# Side-chain requirements of a minibinder against ribosomal protein bS6

The target was bS6, a protein of the small subunit of the bacterial ribosome.

Target sequence: MSVRKYELLFIVRPTLSDQEVAAFIEQVKGHIGNVGATLTQVQNLGRRQLAYEIDHVREGTYVLMHFEGNGVEIAELDRRLRVSDAVLRHIIIRIDEELKRAERMKRRRQRKAARRARAASRPAREGAKGKGGGGEEKA

The site comprised a largely hydrophobic face of its β-sheet, the neighboring loops, and an adjoining helix rich in arginine and lysine. The starting design was a 76-residue minibinder with three helices, the second of which lay across this site.

Starting sequence: MTIQEKIERLTDAAYDGLVDWLEENGYDERAFESLDELYPAIGKAVRIALLEDPDFDDPQKMVEIVKPELLRRIAQ

Every structure and outcome described here was computed, and none was measured. Each variant was made from the best design so far and compared with it.

## Helix 2 and its surroundings

The first variant was E52D/Q60E. Binder E52 had rested against target Y62 and hydrogen-bonded to it, while binder Q60 had bonded to the backbone of target R94. The variant ranked about the same and was not kept. D52 retained the bond to Y62 and reached target L50 and A51, whereas E60 lost the backbone bond and lay against target I93. Gains and losses may have canceled.

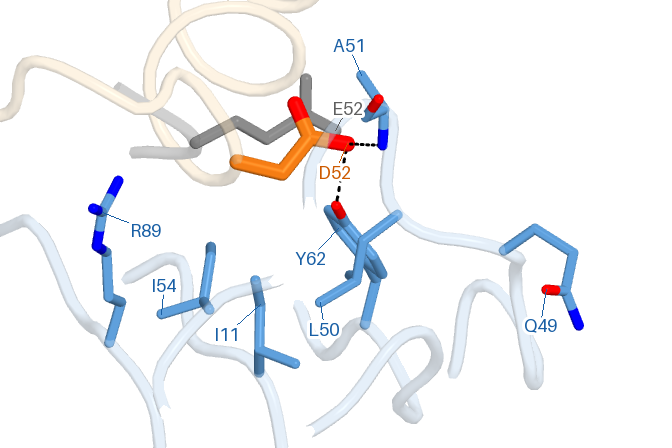
E52D near target A51 and Y62, with the old side chain in gray, the new one in orange and target residues in blue. Here and below, any dashes link polar atoms that lie close in one sampled model; the description keeps to bonds found in a majority of the models.

L51F/E52Q altered the same glutamate and its neighbor. Binder L51 had nestled among target L9, I11, Y62, R89, H90 and I91, with a backbone hydrogen bond to R89. The calculation strongly disfavored this pair, and no reliable pose emerged. A ring may have been too bulky for the leucine's pocket, although this variant could not separate the two replacements.

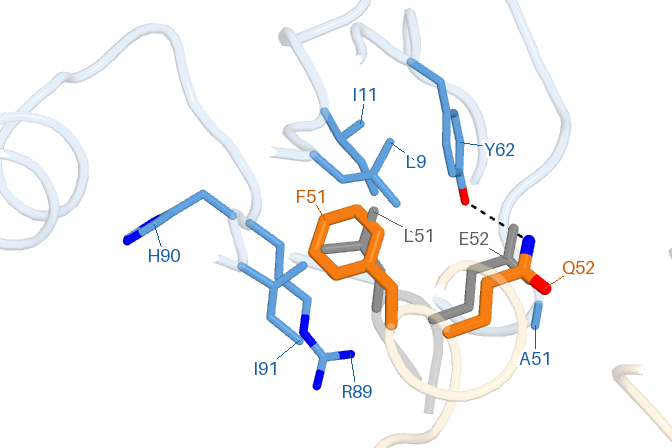
L51F/E52Q among target L9, I11, Y62, R89 and I91.

In Y39V/G43R, the binder's tyrosine had lain along target E98, R101, A102 and M105 and hydrogen-bonded to R101, while the glycine had only grazed E98. This variant ranked far worse. R43 reached E98, but V39 made no lasting contact, and binder P40 and V63 lost theirs. Both a gap at position 39 and crowding at position 43 were plausible causes.

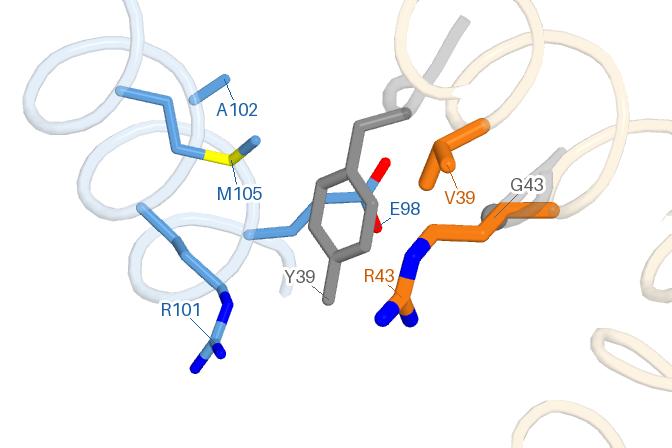
Y39V/G43R beside target E98, R101, A102 and M105.

R47K changed a binder arginine that had touched target I93 and formed salt bridges with target E7 and E98. The result was expected to be a weaker binder. Lysine kept those interactions and also touched target I91, so the local contacts did not explain the decline. Farther away, binder D36 lost its salt bridge with target R109.

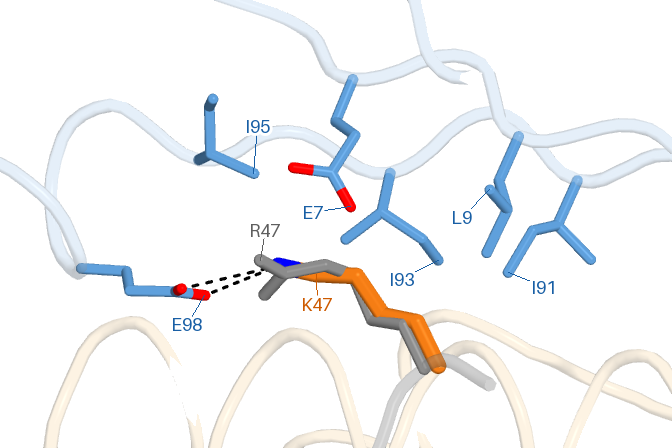
R47K near target E7, I91, I93 and E98.

Y39S, made alone, removed the ring that had covered the target helix from E98 to M105. It ranked worse. Serine hardly reached target E98, and the bridge from binder D36 to target R109 again disappeared. A small polar side chain probably left too much of this surface uncovered.

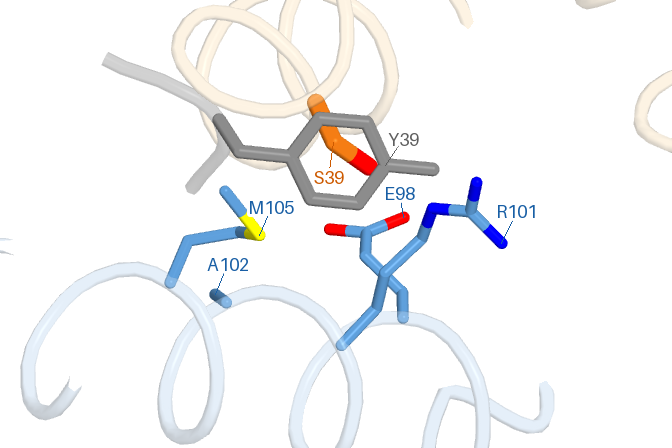
Y39S facing target E98, R101, A102 and M105.

Next came L50Q/P54A. Binder L50 had only brushed target R89, and P54, in the loop after helix 2, had leaned on target Y52. The variant was heavily disfavored and could not be placed on the target with confidence. Such modest contacts hardly accounted for this, though the leucine or the rigid proline may have supported the binder's own shape.

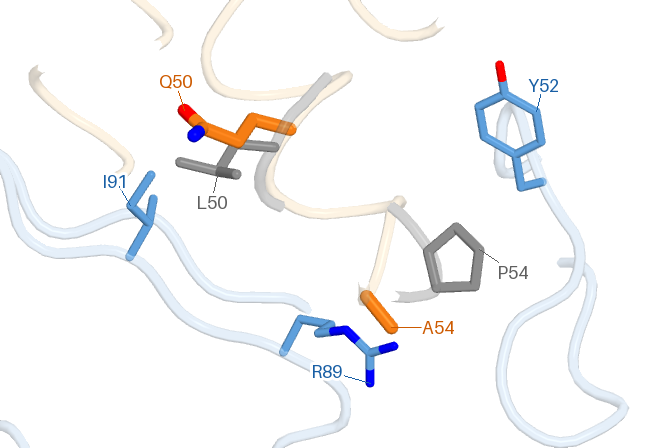
L50Q/P54A near target Y52, R89 and I91.

L35I exchanged a binder residue in marginal contact with target R109. The ranking was essentially unchanged, and the replacement was not adopted. Isoleucine remained equally peripheral, which suggested that either hydrophobic shape would serve.

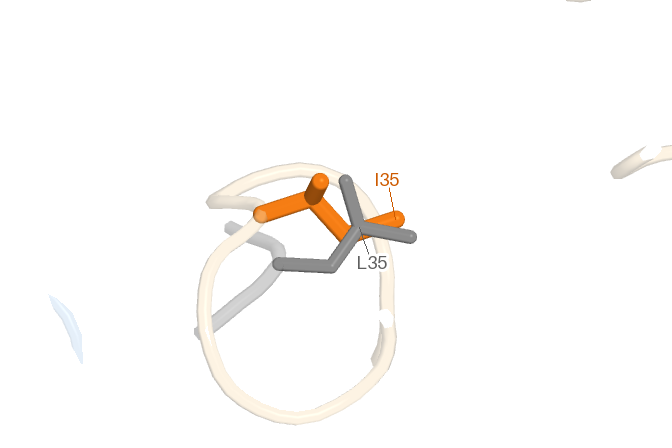
L35I, with no target residue close enough to be drawn.

L51F was then made alone, in the pocket lined by target L9, I11, Y62 and I91. It ranked far worse, again without a dependable pose. Phenylalanine was thus sufficient to disrupt the modelled complex, probably because its broad, rigid ring could not fit where the branched leucine had.

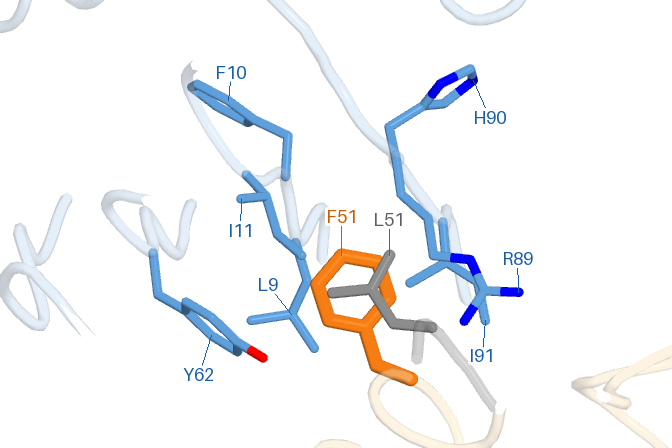
L51F amid target L9, I11, Y62 and I91.

## Helix 1 and the adjacent face of helix 2

D12E/Y39W lengthened a binder aspartate that had no steady target contact and enlarged the ring lying against target E98, R101, A102 and M105. The calculation favored this variant, which became the best design so far. E12 formed a salt bridge with target R104 and touched M105, while W39 covered R101, A102 and M105 and hydrogen-bonded to E98. The pose shifted, bringing binder Q4 onto target R94 and binder I7 onto target I93, although binder R47 lost its bridge to E98. Greater reach and a broader ring could both have helped, and neither was isolated.

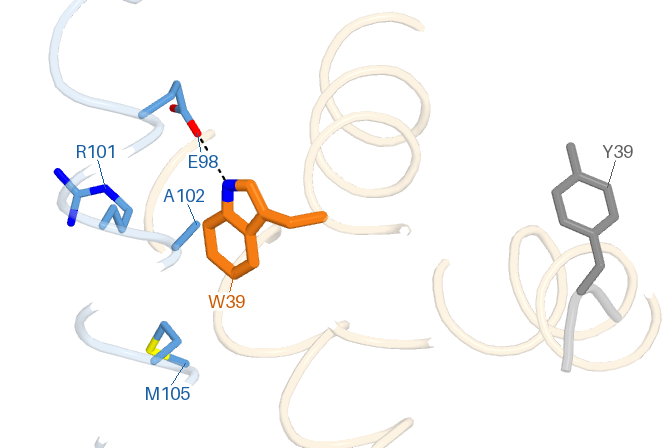
Y39W against target E98, R101, A102 and M105, with the old binder laid onto the new pose.

I7S replaced the binder isoleucine that now rested on target I93. It ranked better and was carried forward. Serine scarcely touched I93, but binder I3 settled onto target I91 and I93, and W39 traded its hydrogen bond to target E98 for close packing. The smaller residue may have let the start of helix 1 sit more comfortably on the sheet.

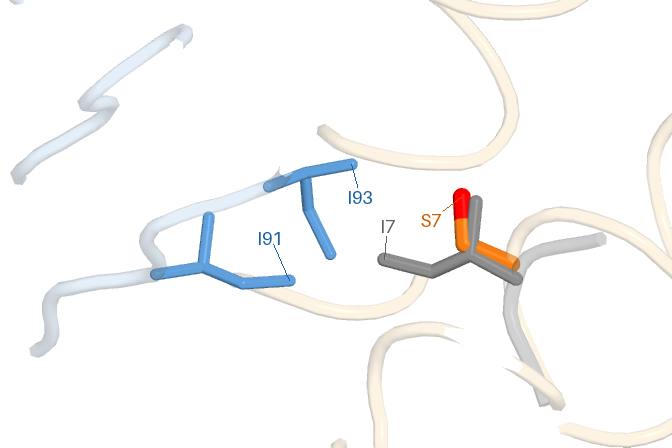
I7S beside target I91 and I93.

## The middle of helix 2 and the loop region

In K44I/K61D, binder K44 had lain against target L64, and K61, in helix 3, had skimmed target Y52. The pair was expected to be a much weaker binder. I44 still touched L64, but D61 made no stable contact. The pose moved, and although binder K67 gained a bridge to target E98, binder I3 left the sheet and Q4 lost its bond to target R94. Loosening of helix 1 may have mattered, but either replacement could have caused it.

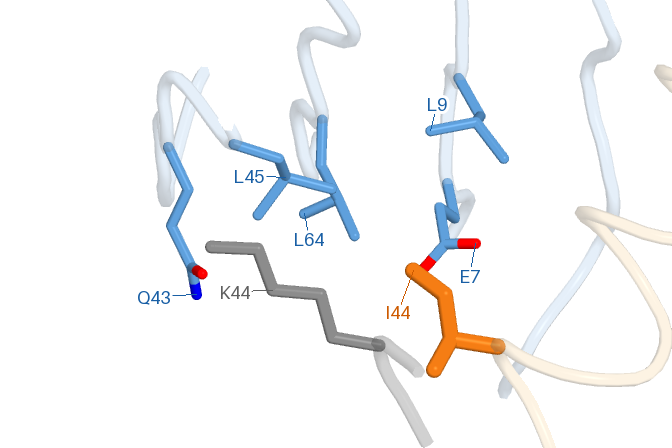
K44I near target E7, L9 and L64.

P40K/K44F replaced the same lysine on target L64, together with a binder proline that barely reached target E98. This variant ranked better and became the best design so far. K40 lay against target L99, and F44 spread over target E7, L9 and L64, while binder L51 lost its backbone bond to target R89. The ring probably buried more of the sheet, and removing a proline may have steadied helix 2, but their shares were unresolved.

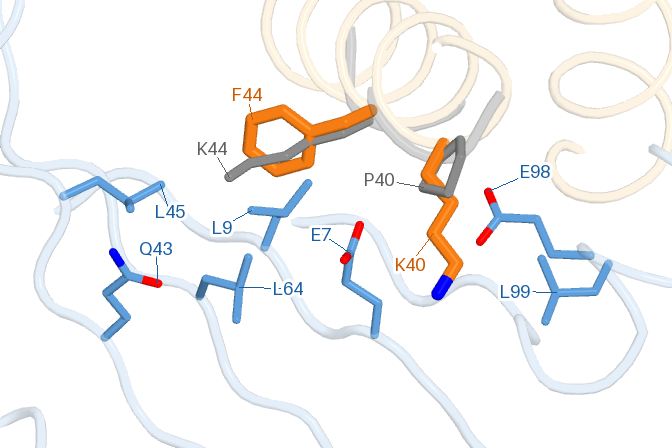
P40K/K44F near target E7, L9, L64, E98 and L99.

K40L/L50I changed the new lysine on target L99 and a binder leucine at the fringe of target I91. The calculation showed no clear preference, so the previous design stood. L40 touched both E98 and L99 of the target, and I50 stayed marginal. A positive charge therefore seemed dispensable at position 40.

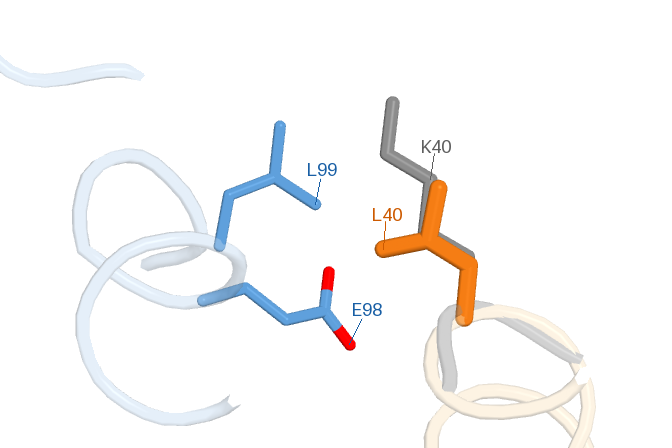
K40L beside target E98 and L99.

D53A trimmed a binder loop residue that rested on target Y52. It ranked level with the best design so far and was not retained. Alanine kept that contact, suggesting that the carboxylate contributed little.

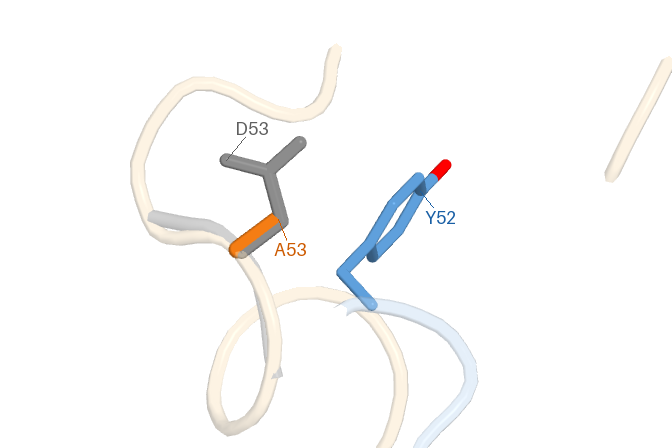
D53A next to target Y52.

K40E reversed the charge of the binder residue against target L99. It was strongly disfavored, and no trustworthy pose was found. Since leucine had been tolerated, repulsion from nearby target E98 was a likelier cause than the loss of lysine.

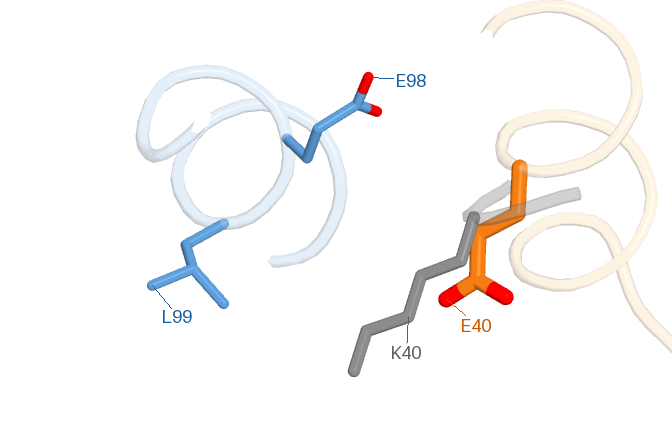
K40E near target E98 and L99.

## Contacts along helices 1 and 2

D20E/F44N altered a binder aspartate bridged to target K112 and the ring covering target E7, L9 and L64. The variant ranked worse. E20 held no steady contact despite keeping its charge, and N44 only grazed E7. Either the broken salt bridge or the uncovered hydrophobic patch could have been responsible.

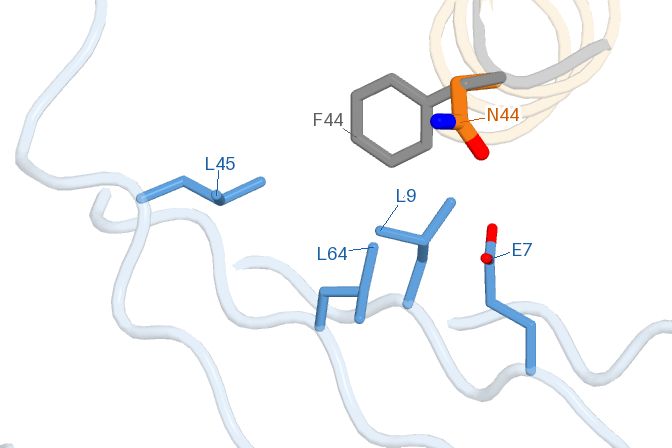
F44N over target E7, L9 and L64.

In E8D/G43K, binder E8 had formed a salt bridge with target R101, and G43 had lain just within reach of target E98. The calculation ranked it far worse. K43 gained a bridge to E98, but D8 lost R101, binder E12 lost target R104, and binder Y15 lost target R109. Aspartate may have been too short, or lysine may have wedged the helices apart. Both variants with a long side chain at position 43 fared badly, though each carried another replacement.

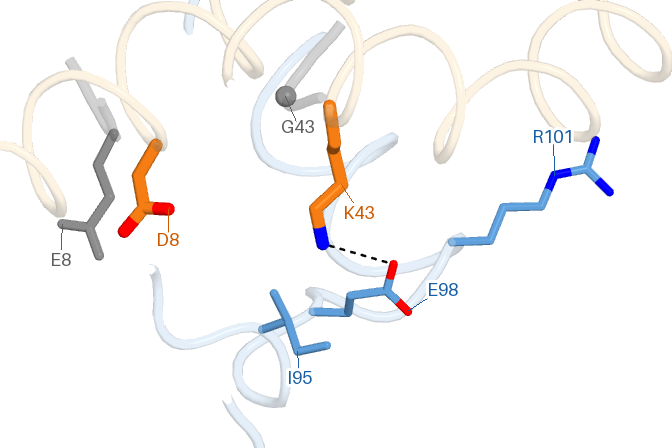
E8D/G43K near target E98 and R101.

W39S removed the binder tryptophan that covered target E98, R101, A102 and M105 and bonded to the E98 backbone. A much weaker binder was predicted. Serine made only glancing contact with E98, and the pose shifted. Binder D53, P54 and P59 regained their starting contacts, while Q4 lost target R94 and E8 no longer lay against target R101. The large ring apparently helped hold the orientation in which helix 1 engaged the target.

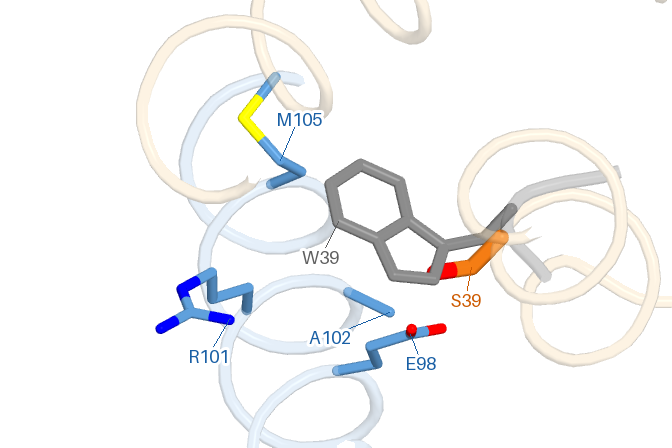
W39S facing target E98, R101, A102 and M105.

## What the site asks of a binder

The best design overall carried I7S/D12E/Y39W/P40K/K44F. It ranked far better than the start, and its interface was predicted with confidence.

Final sequence: MTIQEKSERLTEAAYDGLVDWLEENGYDERAFESLDELWKAIGFAVRIALLEDPDFDDPQKMVEIVKPELLRRIAQ

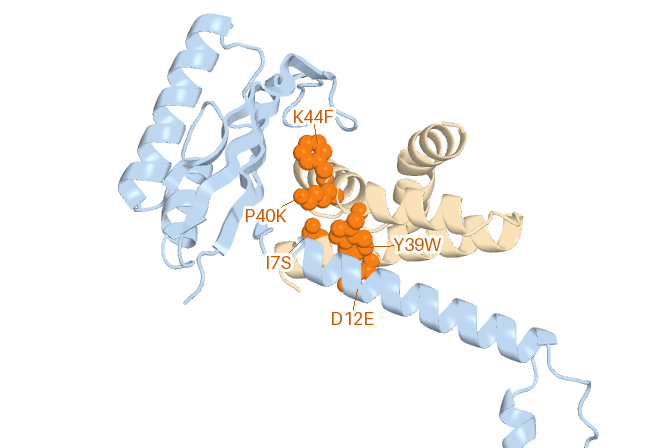
The final complex, with the target in pale blue, the binder in pale orange and the side chains that differ from the start as orange spheres.

The predictions favored a binder that gripped both the sheet and the adjoining helix. The clearest preferences were for a large aromatic residue at binder position 39, against target E98 to M105, and for leucine over phenylalanine at position 51, in the sheet pocket. Arginine was preferred to lysine at position 47, between target E7 and E98. Phenylalanine at position 44 appeared to suit the patch around target L9 and L64, although it was never tested alone.

Along the basic target helix, the favored design presented acidic side chains. Binder E8 and E12 paired with target R101 and R104, D16 with R108, D20 with K112, E23 with R116, and E29 and D36 with R109. These pairings were modelled, but their individual worth was not established. Serine was favored over isoleucine at binder position 7, and position 40 accepted lysine or leucine.

The predictions argued against a small residue at binder position 39, a bulky ring at 51 and a negative charge at 40. Less certainly, they discouraged long basic side chains at 43, shortening E8, and replacing L50 and P54 together with glutamine and alanine.